Target, a STAS domain-containing protein: MGFKNKYGQVSLYTENNVVIAHFSGYITSGLLRAFKIELCEKIKSLKNQPWAYISDSFDVLAATPEAEKEMIDISHLMKANNCLSSAFVLTSAIAINQMKRILECAKRNVNFSECIFTDLDSAKQFVSHNLKSKQGQLI

Starting minibinder, 86 residues: MGLEELVQEIKKRVNKFSEDQELKELVNAAIASLAEPNRDLYFLKKMAKQIKKVAKEEGFKDEELYEAIDKYIKKVEKLEKEKESQ

The two are predicted to dock like this:
Amino acid sequence: MGFKNKYGQVSLYTENNVVIAHFSGYITSGLLRAFKIELCEKIKSLKNQPWAYISDSFDVLAATPEAEKEMIDISHLMKANNCLSSAFVLTSAIAINQMKRILECAKRNVNFSECIFTDLDSAKQFVSHNLKSKQGQLI
Amino acid sequence: MGLEELVQEIKKRVNKFSEDQELKELVNAAIASLAEPNRDLYFLKKMAKQIKKVAKEEGFKDEELYEAIDKYIKKVEKLEKEKESQ
């Protein structure tokens, strides 16, 4: 399941309680609107259980300024809907700087070097550990 | 004719003739990327090539747009070569 336009593409899938979005190309506002629709469906299917998010953006060149603003709102949406951990797979220096700005604007007290990775497996280990740790503390 | 003047000309012409809001967004991304302190010349070139590709697919007949894009790409390629010589 995914969405593609002239500029980029996104697909979402779930592994356990981890929602993984694979982005490639240029992230525009139209791509993010399609992403947000599918994200809301995944959140709904999690039935209020805690979850984690991975943006697998290894193949992303850049986001547009308009998309950066929308990513801030989406970060708030995830936090408000029981997202306990996020990780970002990024290689483009432009995309890394954009994500740092987004996370600063969405909220602070996030160590960016702890949540930005160069490979998906490392991102999966990070969020899976955080999910188990935080759920264990609650129970 | 610097990169900033060329990308502003590209913006002017895309905004005048395109109804594709996401093409306008990509031009804005090119402008923002040009303003970054540590420019990524590879991505600047890729963005300009994508803008040209989509403009052709949309049927733009504006030869001055394509000239501005081609000049922009050539200037980025020249900067790439100058960086390699350092």
């Amino acid at each position: 399941m995914g969405f593609k336009n002239k500029y980029g593409q996104v697909s979402l899938y779930t592994e356990n309680n981890v929602v993984i979005a694979h982005f490639s190309g240029y992230i525009t506002s139209g791509l993010l609107r399609a992403f947000k629709i599918e994200l809301c469906e995944k959140i709904k299917s999690l039935k209020n259980q805690p979850w984690a998010y991975i943006s697998d953006s290894f193949d992303v060149l850049a986001a547009t300024p308009e998309a950066e603003k929308e990513m801030i709102d989406i970060s708030h949406l995830m936090k408000a809907n029981n997202c306990l951990s996020s990780a970002f797979v990024l290689t483009s220096a432009i995309a890394i700087n954009q994500m740092k700005r987004i996370l600063e604007c969405a909220k602070r007290n996030v160590n960016f070097s702890e949540c930005i990775f160069t490979d998906l497996d490392s991102a999966k280990q990070f969020v899976s550990h955080n999910l188990k740790s935080k759920q264990g503390q609650l129970i | 004719m610097g990169l900033e003047e060329l990308v502003q000309e590209i913006k002017k012409r895309v905004n005048k003739f395109s109804e594709d809001q996401e093409l306008k967004e990509l031009v804005n991304a090119a402008i923002a990327s040009l303003a970054e302190p540590n420019r990524d010349l590879y991505f600047l070139k890729k963005m300009a090539k994508q803008i040209k590709k989509v403009a052709k697919e949309e049927g733009f007949k504006d030869e001055e747009l394509y000239e501005a894009i081609d000049k922009y790409i050539k200037k980025v390629e020249k900067l790439e070569k100058e960086k390699e010589s350092q």

The site combines the target's loop residues N5, K6, Y7, Y26, T28 and L61 to T64 with helical residues including S29, G30, P65, E66 and I94. The binder covers it mainly with helices 2 and 3. Every structure and effect described here is computed, and none comes from a binding measurement. Each round makes one mutation in the reference, meaning the best design so far.

Round 1 tries E22W in binder helix 2, and predicted binding is greatly reduced. The glutamate lies against target Y7 and T28 and hydrogen bonds to N5, T28 and the G30 backbone. With tryptophan, no reliable binding arrangement emerges, plausibly because a bulky ring cannot replace those polar contacts.

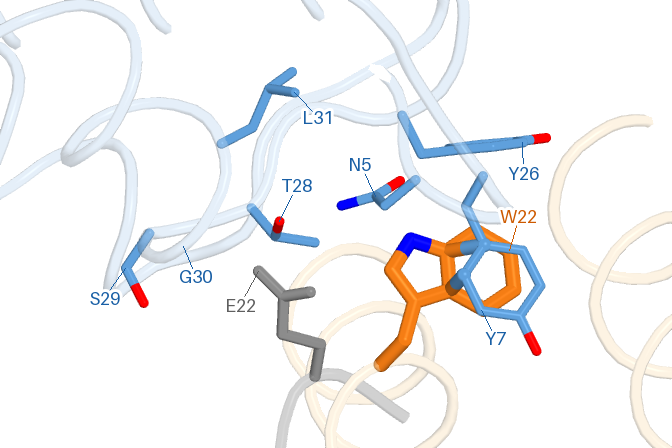
E22W near target N5, Y7, T28 and G30, with the old side chain gray, the new one orange and target residues blue. Each close-up shows one of several predicted models, with close polar atoms joined by dashes; the text counts only contacts that most of the models share.

Round 2, E25L in the same helix, ranks far lower. Binder E25 hydrogen bonds to target T64 and to both the side chain and backbone of S29. Leucine removes a negative charge near target E66, but its side chain cannot make those bonds, and the binder's placement becomes uncertain.

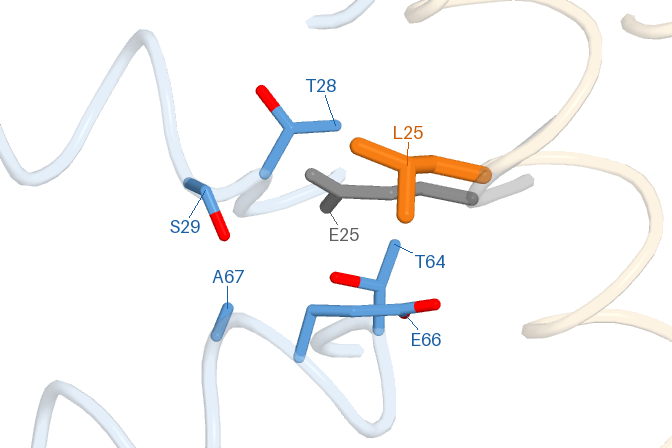
E25L, overlaid on the earlier design's pose, beside target S29, T64 and E66.

In round 3, E22Y is predicted to be severely damaging. The complex is no longer modelled with confidence, suggesting that a hydroxyl on a large ring is a poor substitute for the carboxylate beside target T28 and G30.

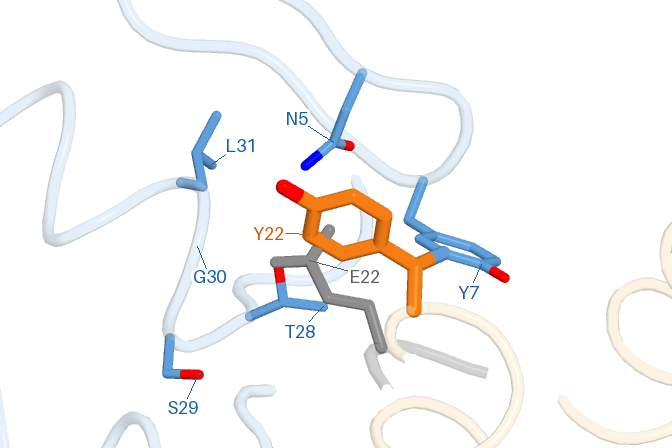
E22Y with target N5, Y7, T28 and G30.

Round 4 makes K46F in binder helix 3, which ranks much lower. The lysine only grazes target Y26 and L61, yet phenylalanine leaves the binder without a dependable docking position. Such light starting contacts do not explain the loss.

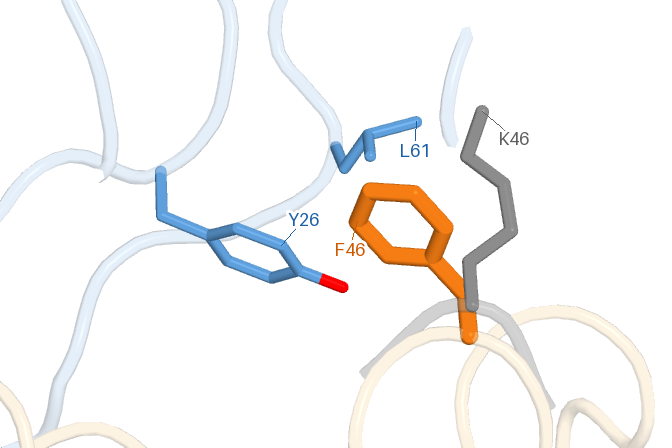
K46F next to target Y26 and L61.

With E22D in round 5, predicted binding is improved, and this variant becomes the reference. Aspartate gives up the hydrogen bond to target N5 but keeps those to T28 and the G30 backbone, and still rests against Y7 and T28. Being one methylene shorter, it may hold the same charge in place with less flexibility to lose.

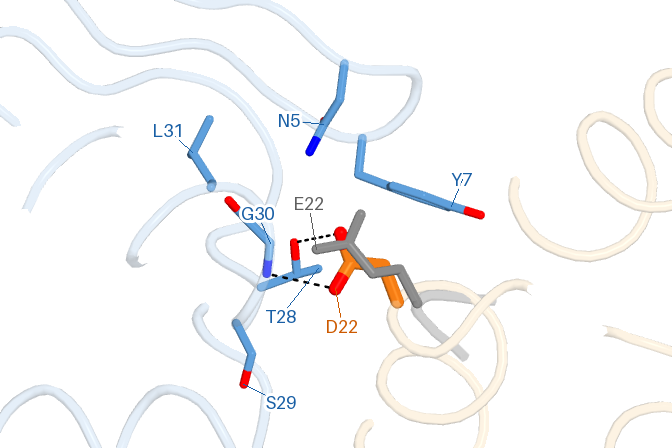
E22D among target N5, Y7, T28 and G30.

Round 6 tests K46D, and predicted binding is essentially unchanged, so the reference keeps lysine. Packing against target L61 gives way to a hydrogen bond with target Y26. Meanwhile, binder L23 loses its backbone hydrogen bond to target Y7, and binder Q50 its packing against target Y26. The gain and losses may roughly cancel.

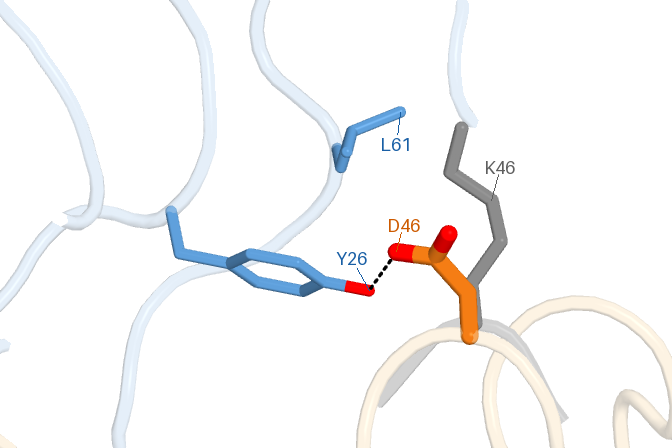
K46D beside target Y26 and L61.

Round 7 places D20M in the binder loop before helix 2, and it ranks lower. The aspartate forms a salt bridge with target K6 and both hydrogen bonds to and leans on Y7, whereas methionine merely brushes Y7. A new salt bridge from binder E57 to target K6 apparently does not compensate.

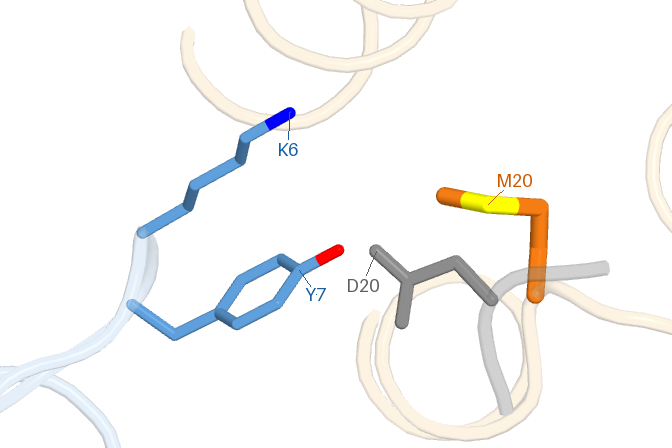
D20M with target K6 and Y7.

L23I, the helix 2 mutation of round 8, is predicted to be strongly damaging. Leucine packs against target Y7 and hydrogen bonds to it through its own backbone. Isoleucine hardly reaches that tyrosine, and binder K46 also loses its packing against target L61. Branching closer to the backbone may disturb how the helix sits.

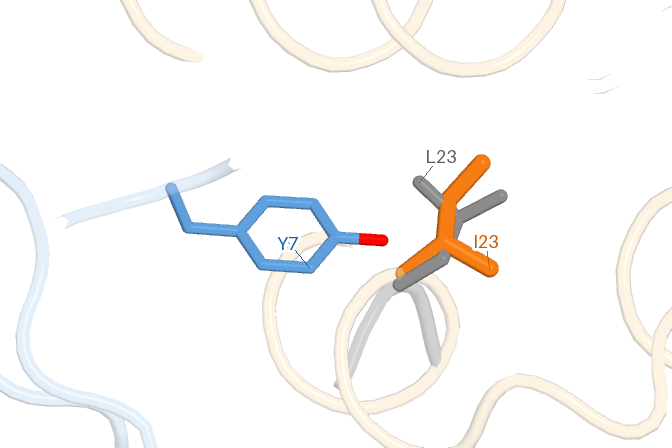
L23I next to target Y7.

Round 9 introduces E25Y, and predicted binding is sharply reduced. No convincing complex is modelled. Tyrosine can hydrogen bond, but its ring probably cannot put the hydroxyl where the glutamate meets target S29 and T64.

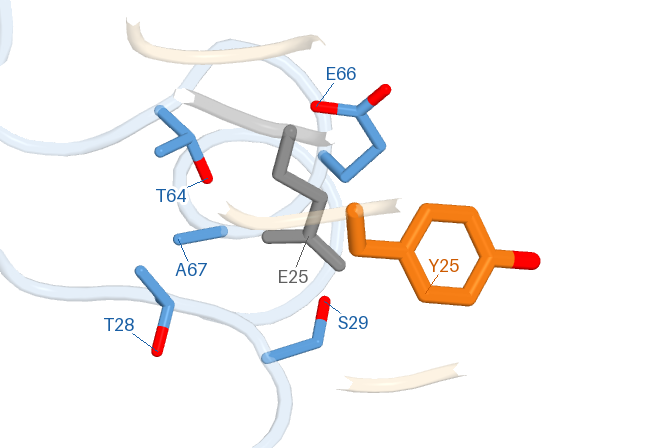
E25Y, superimposed on the earlier design's pose, near target S29, T64 and E66.

In round 10, D20T ranks far lower. Threonine retains a hydrogen bond to target Y7 but loses the packing against it and the salt bridge to target K6. Taken with the methionine result, this suggests that aspartate's charge and shape matter beyond that hydrogen bond.

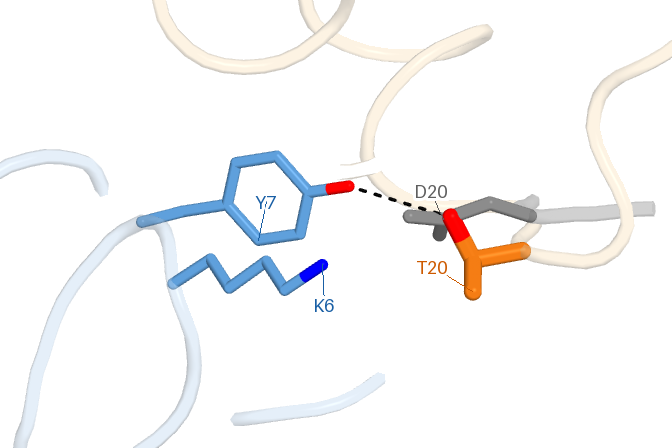
D20T beside target K6 and Y7.

Round 11 brings V54L to helix 3 and is predicted to be very damaging. Either side chain rests on target K6 and Y7, but contacts disappear elsewhere: binder D22 loses its bond to the target G30 backbone, and binder L23 and N28 stop packing against target Y7 and P65, respectively. The larger leucine may push helix 2 out of position.

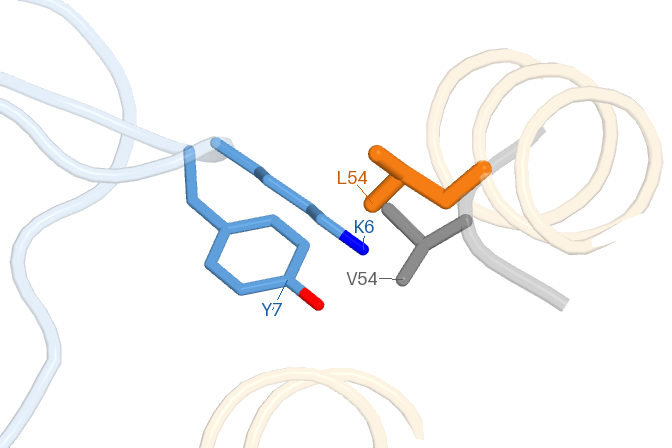
V54L with target K6 and Y7.

Round 12, F60I in a binder loop, is predicted to be advantageous and joins E22D in the reference. Neither residue makes lasting contact with the target, and binder L23 even loses its packing against target Y7. The contacts leave this gain unexplained, though an effect on the binder's own fold is possible.

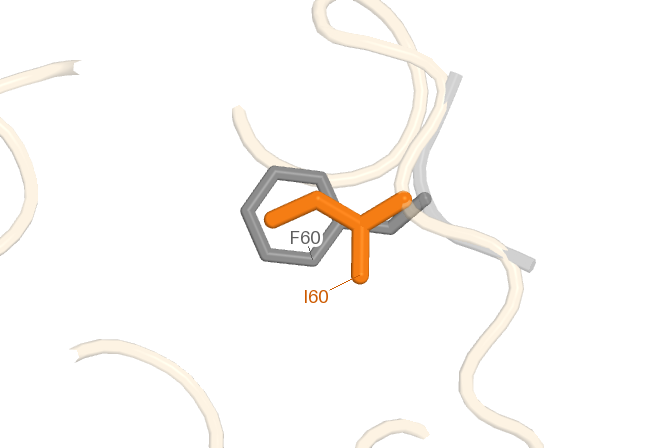
F60I, with no target residue near enough to be drawn.

Round 13 tries E25D, which ranks much lower. The charge is conserved, yet the binder has no well-defined placement. The shorter side chain probably cannot span the distance to target S29 and T64.

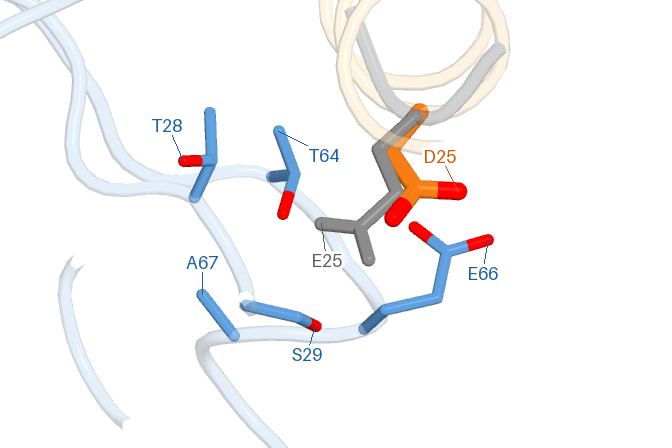
E25D near target S29, T64 and E66.

With D22Y in round 14, predicted binding is greatly reduced. Tyrosine lies against target Y7, T28 and G30 and reaches R33 with a hydrogen bond. However, aspartate's bonds to T28 and the G30 backbone are gone, and binder E25 no longer packs against target S29. Those close-range interactions seem to be worth more than what the ring adds.

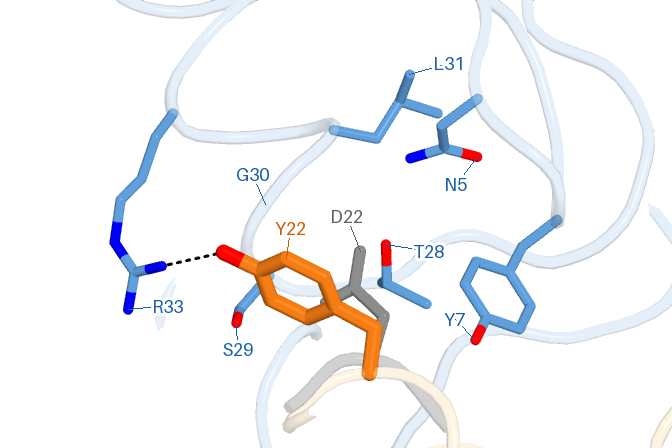
D22Y among target Y7, T28, G30 and R33.

Round 15 applies E25L to the reference that now carries E22D and F60I, and it ranks far lower. As in round 2, the binding arrangement is uncertain, so those mutations do not appear to offset the loss of glutamate's bonds to target S29 and T64.

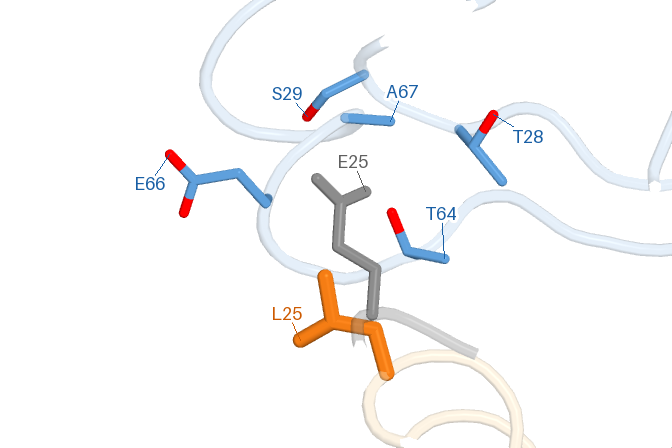
E25L with target S29, T64 and E66.

E25S, in round 16, is predicted to be highly damaging. No trustworthy complex results. Serine is polar, but presumably too short to bridge target S29 and T64 as glutamate does.

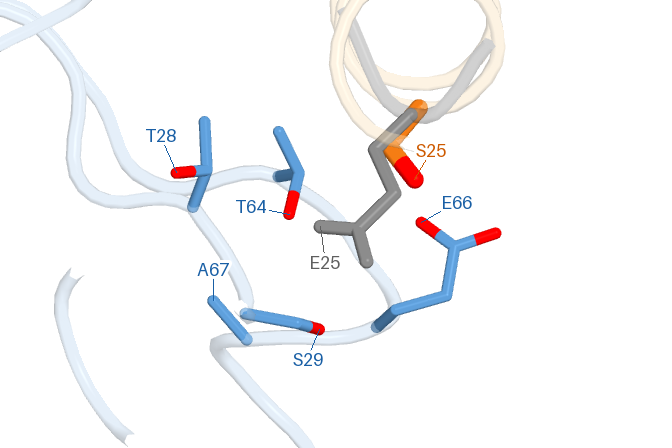
E25S beside target S29, T64 and E66.

Round 17 makes F43L in helix 3, which ranks higher and becomes the reference. Phenylalanine lies against target Y26, L61, A62 and I94. Leucine keeps only I94, while binder L23 regains its packing against target Y7. The smaller hydrophobic side chain may let the rest of the interface settle more closely.

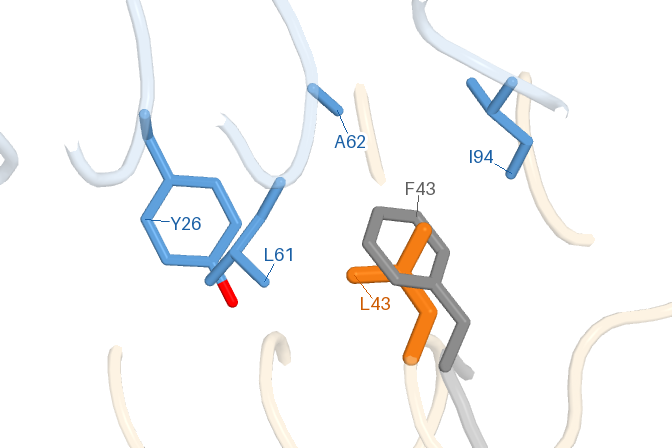
F43L near target Y26, L61, A62 and I94.

The best design overall combines E22D, F60I and F43L, has a confidently predicted interface and ranks far higher than the start: MGLEELVQEIKKRVNKFSEDQDLKELVNAAIASLAEPNRDLYLLKKMAKQIKKVAKEEGIKDEELYEAIDKYIKKVEKLEKEKESQ

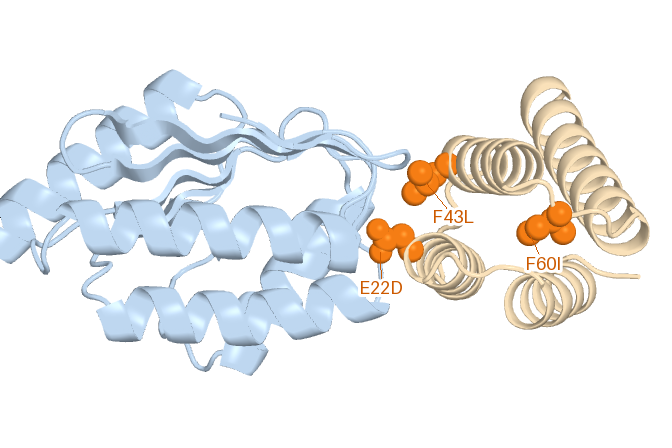
The whole final complex, with the target pale blue, the binder pale orange and the side chains changed by E22D, F43L and F60I as orange spheres.

Against this target, the predictions favor acidic side chains of particular lengths at the start of binder helix 2. Position 22 does best with aspartate, bonding to target T28 and the G30 backbone. Position 25 calls for glutamate to reach target S29 and T64, despite the like charge of target E66. In the preceding loop, position 20 prefers aspartate beside target Y7.

Around these polar contacts, the predictions favor closely fitted hydrophobic packing: binder L23 and V54 on target Y7, and binder L43 on target I94, with isoleucine at binder position 60 outside the interface. Binder L26, M47 and Q50 cover target Y26, and binder N28 and A29 meet target T64 to E66, though none of these is varied. Binder position 46 accepts lysine or aspartate. The changes to avoid, by these predictions, are aromatic rings at binder positions 22, 25 and 46, shortening position 25, removing the acid at 20 or 25, and the seemingly mild swaps L23I and V54L.